The target is a toxin from Cnuibacter physcomitrellae.

Target sequence: MGRTYWVQSAAKHGVAREDVMHVVDRPELVIRDFDPPRPPSTGRVDLYVGHTADGTLLEVLLDVDAVAERVTVFHAMPLRRSIAERAIRMARERQ

Starting antibody Fv: VH: EVQLVESGAEVVKPGASVKMSCKASGYTFTSYYMHWIKQTPGQGLEWIGAINPGDGGTSYTQKFKVKATLTSDKSSSTAYMQLSSLTSEDSAVYFCARNMYGFRSILEYWGQGTSVTVSS VL: DIVMTQSPASLTVSLGQRATISCRASKSRNPDYEPYVHWYQQRPGQPPKLLIYLDSILQSGVPARFNGSGSGTDFTLNIHPVEEEDAATYYCQHFYGYTITFGSGTKLEIK

All structures and binding effects described here are predicted by computation; none has been measured.

Round 1 makes HC Tyr101Lys and LC Ile57Phe/Tyr98Phe (HC and LC are the antibody's heavy and light chains, each numbered sequentially), and the modelled interaction gets weaker. The variant cannot be placed reliably. Beforehand, HC Tyr101 in CDR-H3 lies against target Leu29 and Ala91, LC Ile57 against target Arg81 and Glu85, and LC Tyr98 against target Ala53. Lysine may suit the first, nonpolar patch poorly.

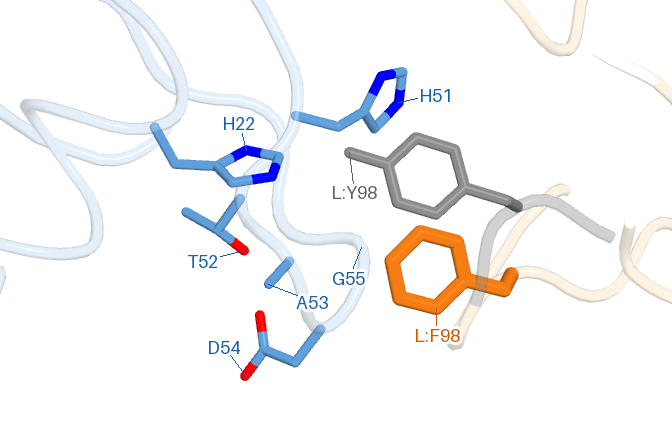
LC Tyr98Phe near target His22, His51 and Ala53, with the old side chain gray, the new one orange and target residues blue. Only one of the repeated predictions is pictured each time, with dashes for its possible hydrogen bonds; some don't hold up in repeat predictions, and the text doesn't count them.

Round 2, HC Arg104Pro/Leu107Met with LC Phe95Thr, is disfavored by the calculation. Its new contacts are uncertain. HC Arg104 makes a backbone hydrogen bond to target Glu28, which proline, rigid and lacking an amide hydrogen, could disrupt. Threonine also offers target His51 less surface than LC Phe95 does. HC Leu107 has no stable contact to lose.

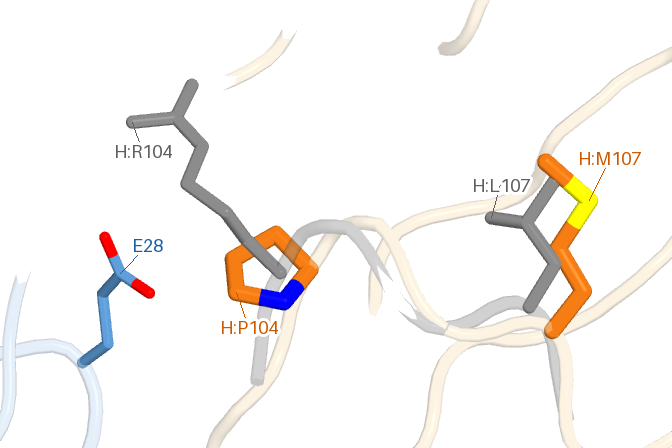
HC Arg104Pro/Leu107Met with target Glu28.

With HC Gly102Tyr/Arg104Tyr and LC Leu54Gln in round 3, the modelled interface deteriorates sharply. No dependable pose emerges. HC Gly102 only grazes target Glu28 and Leu29, so added rings may crowd CDR-H3 against that strand. Glutamine also makes LC position 54 polar, close to target Leu57 and Ala84.

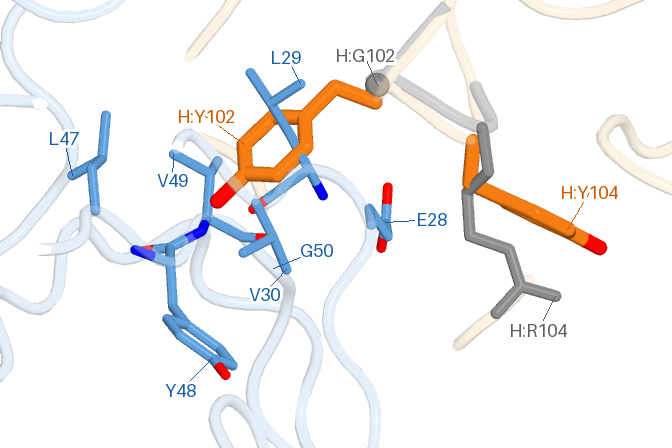
HC Gly102Tyr/Arg104Tyr, laid onto the earlier design's pose, near target Glu28, Leu29 and Val49.

Round 4 brings LC Asn30Arg/Tyr33Glu/Gln59His, and the modelled interaction weakens. In CDR-L1, LC Asn30 originally hydrogen-bonds to target Asp54 and LC Tyr33 rests on target Thr56, while LC Gln59 in CDR-L2 hardly reaches the target. Disturbing the two CDR-L1 contacts is a plausible cost, though the variant's position is unresolved.

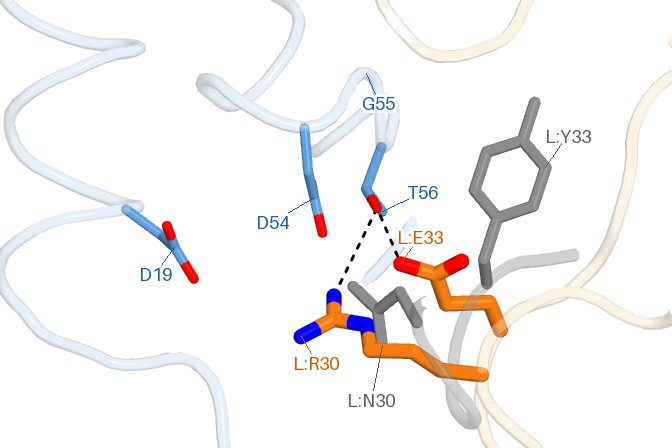
LC Asn30Arg/Tyr33Glu near target Asp54, Gly55 and Thr56.

The calculation disfavors LC Tyr33Asn/Phe95Ile in round 5. Smaller side chains replace the rings that meet target Thr56 and His51. Reduced packing may be responsible, but the predicted complex is too uncertain to show it.

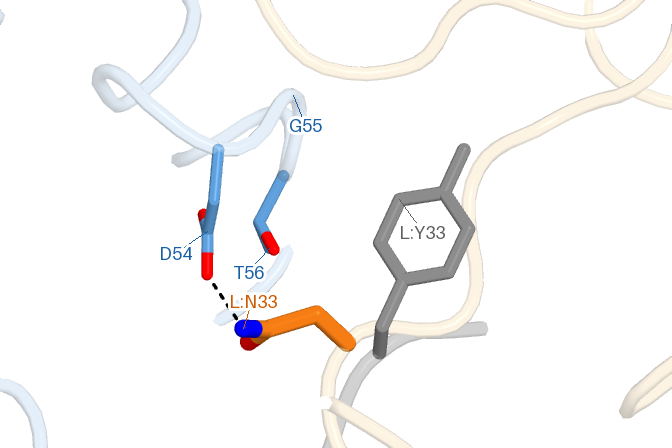
LC Tyr33Asn beside target Asp54, Gly55 and Thr56.

Round 6 tries LC Tyr53Phe/Leu54Tyr/Ser56Leu, and the modelled interface deteriorates. Leucine cannot make the side-chain hydrogen bond from LC Ser56 to target Arg81. Framework residue LC Tyr53, against target Ile88, also loses its hydroxyl, and the lightly engaged LC Leu54 gains bulk. Without a reliable pose, all three remain suspects.

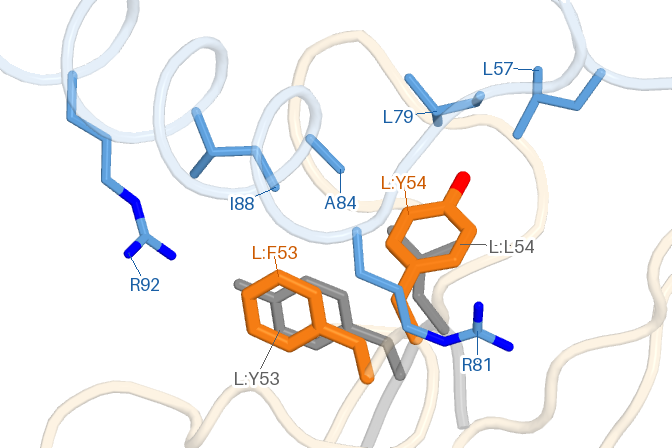
LC Tyr53Phe/Leu54Tyr near target Arg81, Ala84 and Ile88.

In round 7, HC Tyr101Ile/Arg104Pro with LC Ile57Met gives a weaker modelled interaction. The changes alter packing partners of target Leu29, Ala91, Arg81 and Glu85, and again put proline at the backbone contact with target Glu28. That shared feature with round 2 points to proline, although the new geometry is unclear. The starting sequence remains the working design.

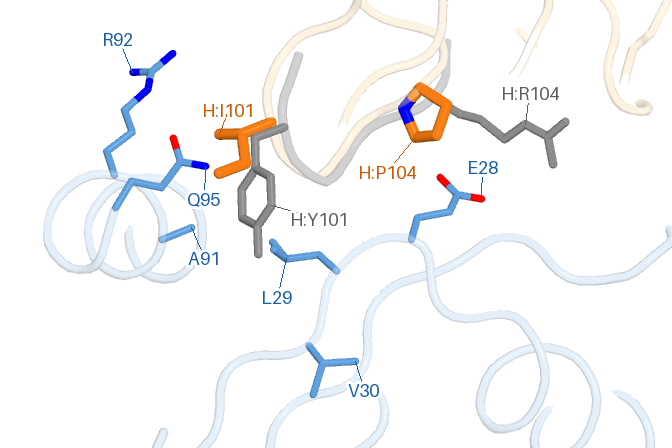
HC Tyr101Ile/Arg104Pro near target Glu28, Leu29 and Ala91.

Round 8 makes HC Met100Phe and LC Glu34Leu/Tyr96Arg, and the modelled interaction gets much stronger. HC Phe100 settles against target Ile88, which methionine only brushed. LC Leu34 reaches target Pro78, where glutamate had no lasting contact. LC Arg96 in CDR-L3 keeps tyrosine's contact with target Asp54 and adds a salt bridge. Elsewhere, HC Arg104 gains a salt bridge to target Glu28 and HC Phe103 leaves target Leu29. Better hydrophobic and charge matching probably contribute, in unknown shares. This becomes the working design.

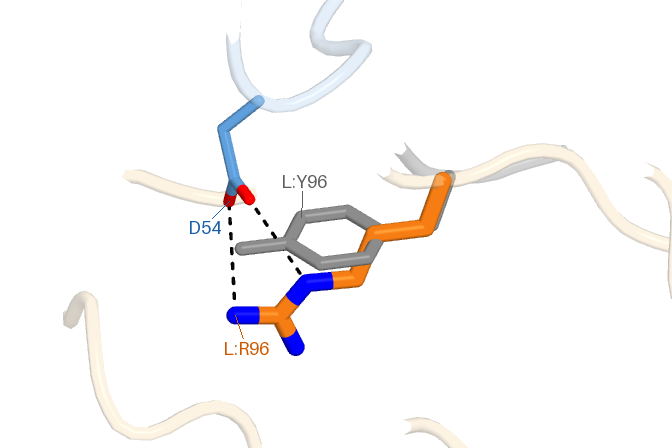
LC Tyr96Arg with target Asp54.

HC Arg104Ala with LC Leu34Asp, round 9, is disfavored by the calculation. Alanine loses the backbone hydrogen bond, packing and salt bridge with target Glu28, and aspartate gives up target Pro78. LC Phe95 also parts from target His51. New contacts by HC Tyr101 and HC Phe103 apparently do not compensate.

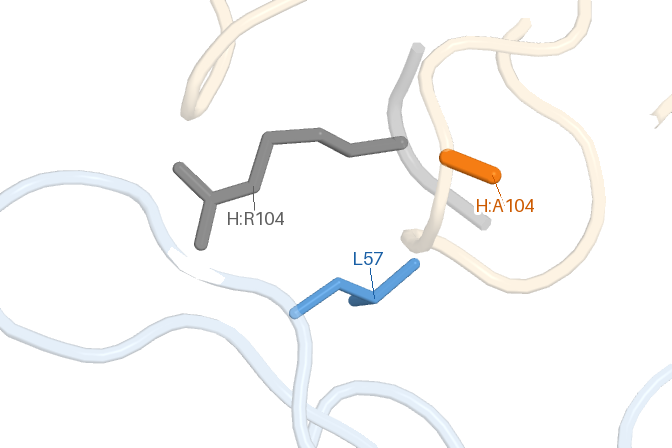
HC Arg104Ala near target Leu57, with the old binder laid onto the new pose.

The modelled interface improves with LC Asp32Ser/Ile57Met in round 10, and both changes join the working design. The contacts do not explain why. LC Ser32 skims target Thr56 as aspartate did, LC Met57 keeps isoleucine's contacts with target Arg81 and Glu85, and HC Glu108 even loses its salt bridge to target Arg92.

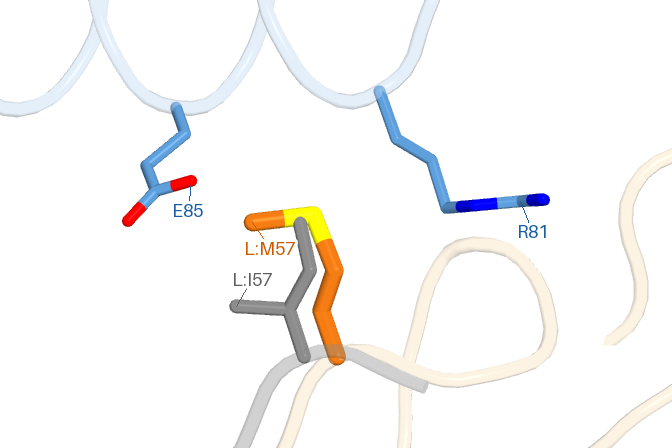
LC Ile57Met beside target Arg81 and Glu85.

Round 11 combines HC Phe100Leu with LC Ser32Asp/Phe95Val, and the modelled interaction becomes much weaker. HC Leu100 no longer holds target Ile88, suggesting that the ring fills this space better than leucine or methionine. LC Val95 still meets target His51, and LC Asp32 stays marginal. However, LC Gly97 loses its backbone hydrogen bond with target Asp54, and contacts with target Leu29 and Arg81 also lapse, so the cost may be spread widely.

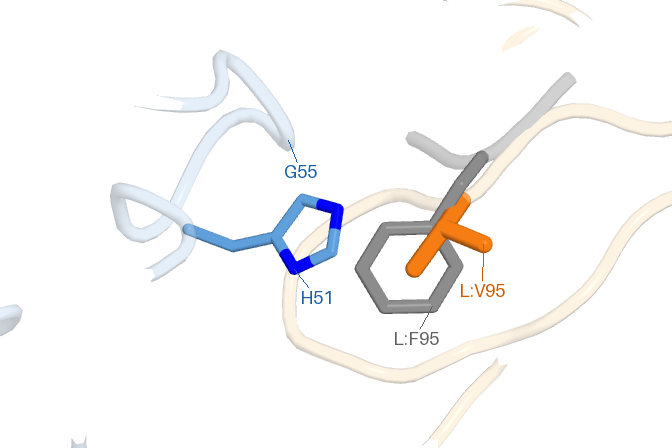
LC Phe95Val near target His51 and Gly55.

In round 12, HC Gly102Asp with LC Tyr53Trp/Tyr98Phe is strongly disfavored by the calculation. HC Asp102 and LC Trp53 turn glancing contacts into packing against target Leu29 and Ile88, respectively. Yet the aspartate puts a charge on a hydrophobic residue next to acidic target Glu28, a likely mismatch, and HC Tyr101 loses target Leu29. LC Phe98 keeps its packing but lacks tyrosine's hydrogen bond to target His22, and LC Leu34 leaves target Pro78.

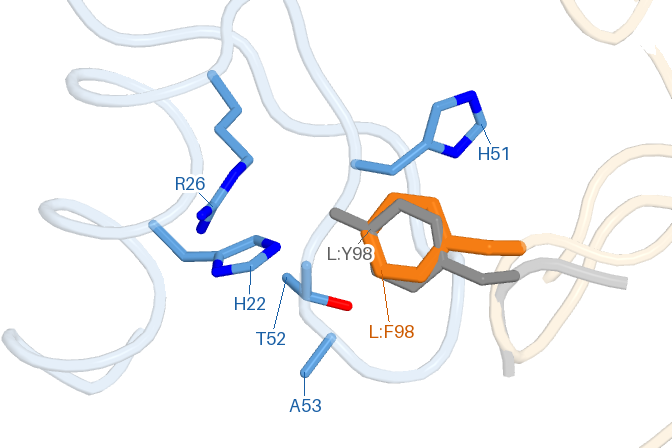
LC Tyr98Phe near target His22, Arg26 and Ala53.

Round 13, LC Asn30Ser/Pro31Lys/Gly97Lys, is favored by the calculation and becomes the working design. LC Ser30 touches target Asp54 less than asparagine did, LC position 31 still has no regular partner, and LC Lys97 retains glycine's backbone hydrogen bond to target Asp54. Added positive charge near that acidic loop residue might help, but no new contact accounts for the gain.

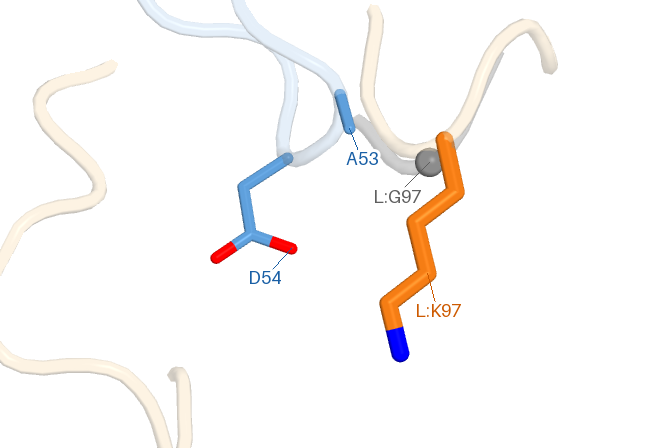
LC Gly97Lys beside target Ala53 and Asp54.

HC Pro53Thr/Asp55Asn in round 14 leaves the modelled interaction about the same. These CDR-H2 positions have no persistent target contact before or after, which probably explains the indifference. Neither change is kept.

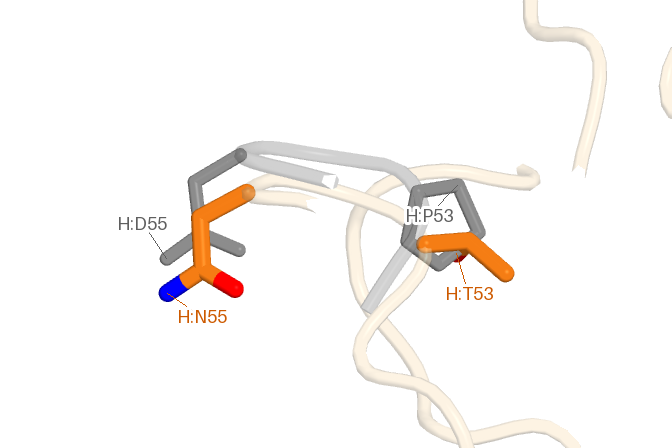
HC Pro53Thr/Asp55Asn, with no target residue close enough to draw.

Round 15 pairs HC Tyr101Ile with LC Tyr36Glu, and the calculation shows no clear preference. HC Ile101 keeps target Ala91 and trades target Leu29 for Arg92 and Gln95. LC Glu36 keeps target Leu57 but exchanges tyrosine's packing on target Arg81 and hydrogen bond to the target Leu79 backbone for a hydrogen bond to target His51. HC Glu108 regains its salt bridge, while HC Ser105 and LC Leu54 lose contacts. Gains and losses may cancel, and the working design stands.

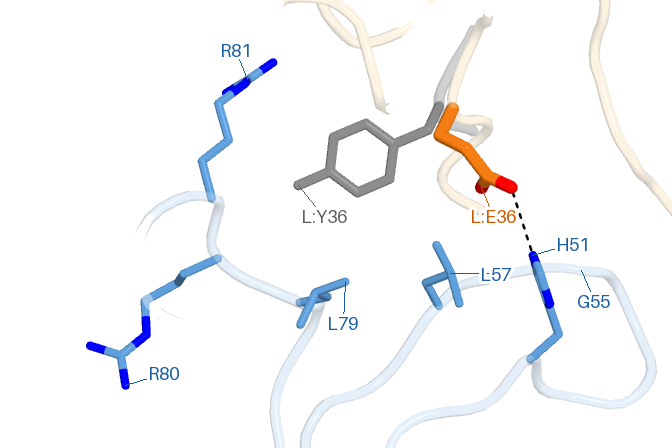
LC Tyr36Glu near target His51, Leu57, Leu79 and Arg81.

The best design is that of round 13, carrying HC Met100Phe and LC Asn30Ser/Pro31Lys/Asp32Ser/Glu34Leu/Ile57Met/Tyr96Arg/Gly97Lys. Its interface is confidently predicted, and its modelled interaction is much stronger than that of the starting Fv.

Final sequence: VH: EVQLVESGAEVVKPGASVKMSCKASGYTFTSYYMHWIKQTPGQGLEWIGAINPGDGGTSYTQKFKVKATLTSDKSSSTAYMQLSSLTSEDSAVYFCARNFYGFRSILEYWGQGTSVTVSS VL: DIVMTQSPASLTVSLGQRATISCRASKSRSKSYLPYVHWYQQRPGQPPKLLIYLDSMLQSGVPARFNGSGSGTDFTLNIHPVEEEDAATYYCQHFRKYTITFGSGTKLEIK

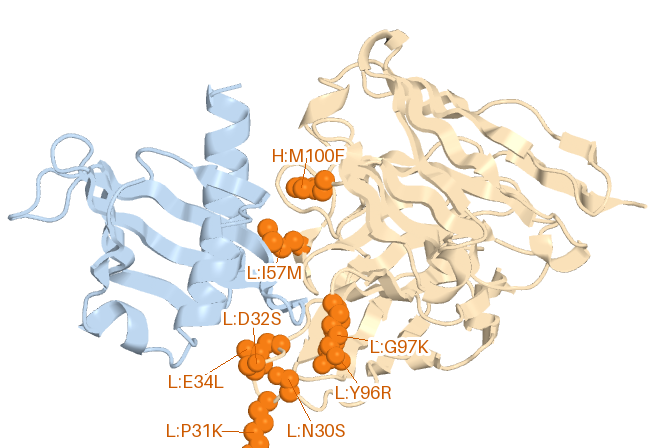
The whole final complex, with the target pale blue, the binder pale orange and side chains that differ from the start as orange spheres.

Against this target, the predictions favor a CDR-H3 that covers the hydrophobic surface. HC Phe100 meets target Ile88, and HC Phe103, never varied, spans target Leu29, Val49, Leu57, Leu79 and Ile88. HC Tyr101 covers target Leu29 and Ala91, though isoleucine is tolerated in one combination. Beside the target Glu28 strand, they favor keeping HC Gly102 small and HC Arg104 with its backbone hydrogen bond.

On the light chain, they favor nonpolar LC Leu34 against target Pro78, aromatic LC Phe95 against target His51, and the hydroxyl of LC Tyr98 at target His22. Target Arg81 is held by polar LC Asp55 and LC Ser56, with LC Met57 packed alongside. Basic residues at LC 96 and 97, near target Asp54, appear in favored designs, although the LC Arg96 salt bridge is not among the final model's contacts.

The calculation disfavors designs that put bulk or negative charge at HC 102, replace HC Arg104, return an acid to LC 34, or remove the rings at HC 100, LC 33 or LC 95. Every round combines changes, so each single-position preference remains an inference.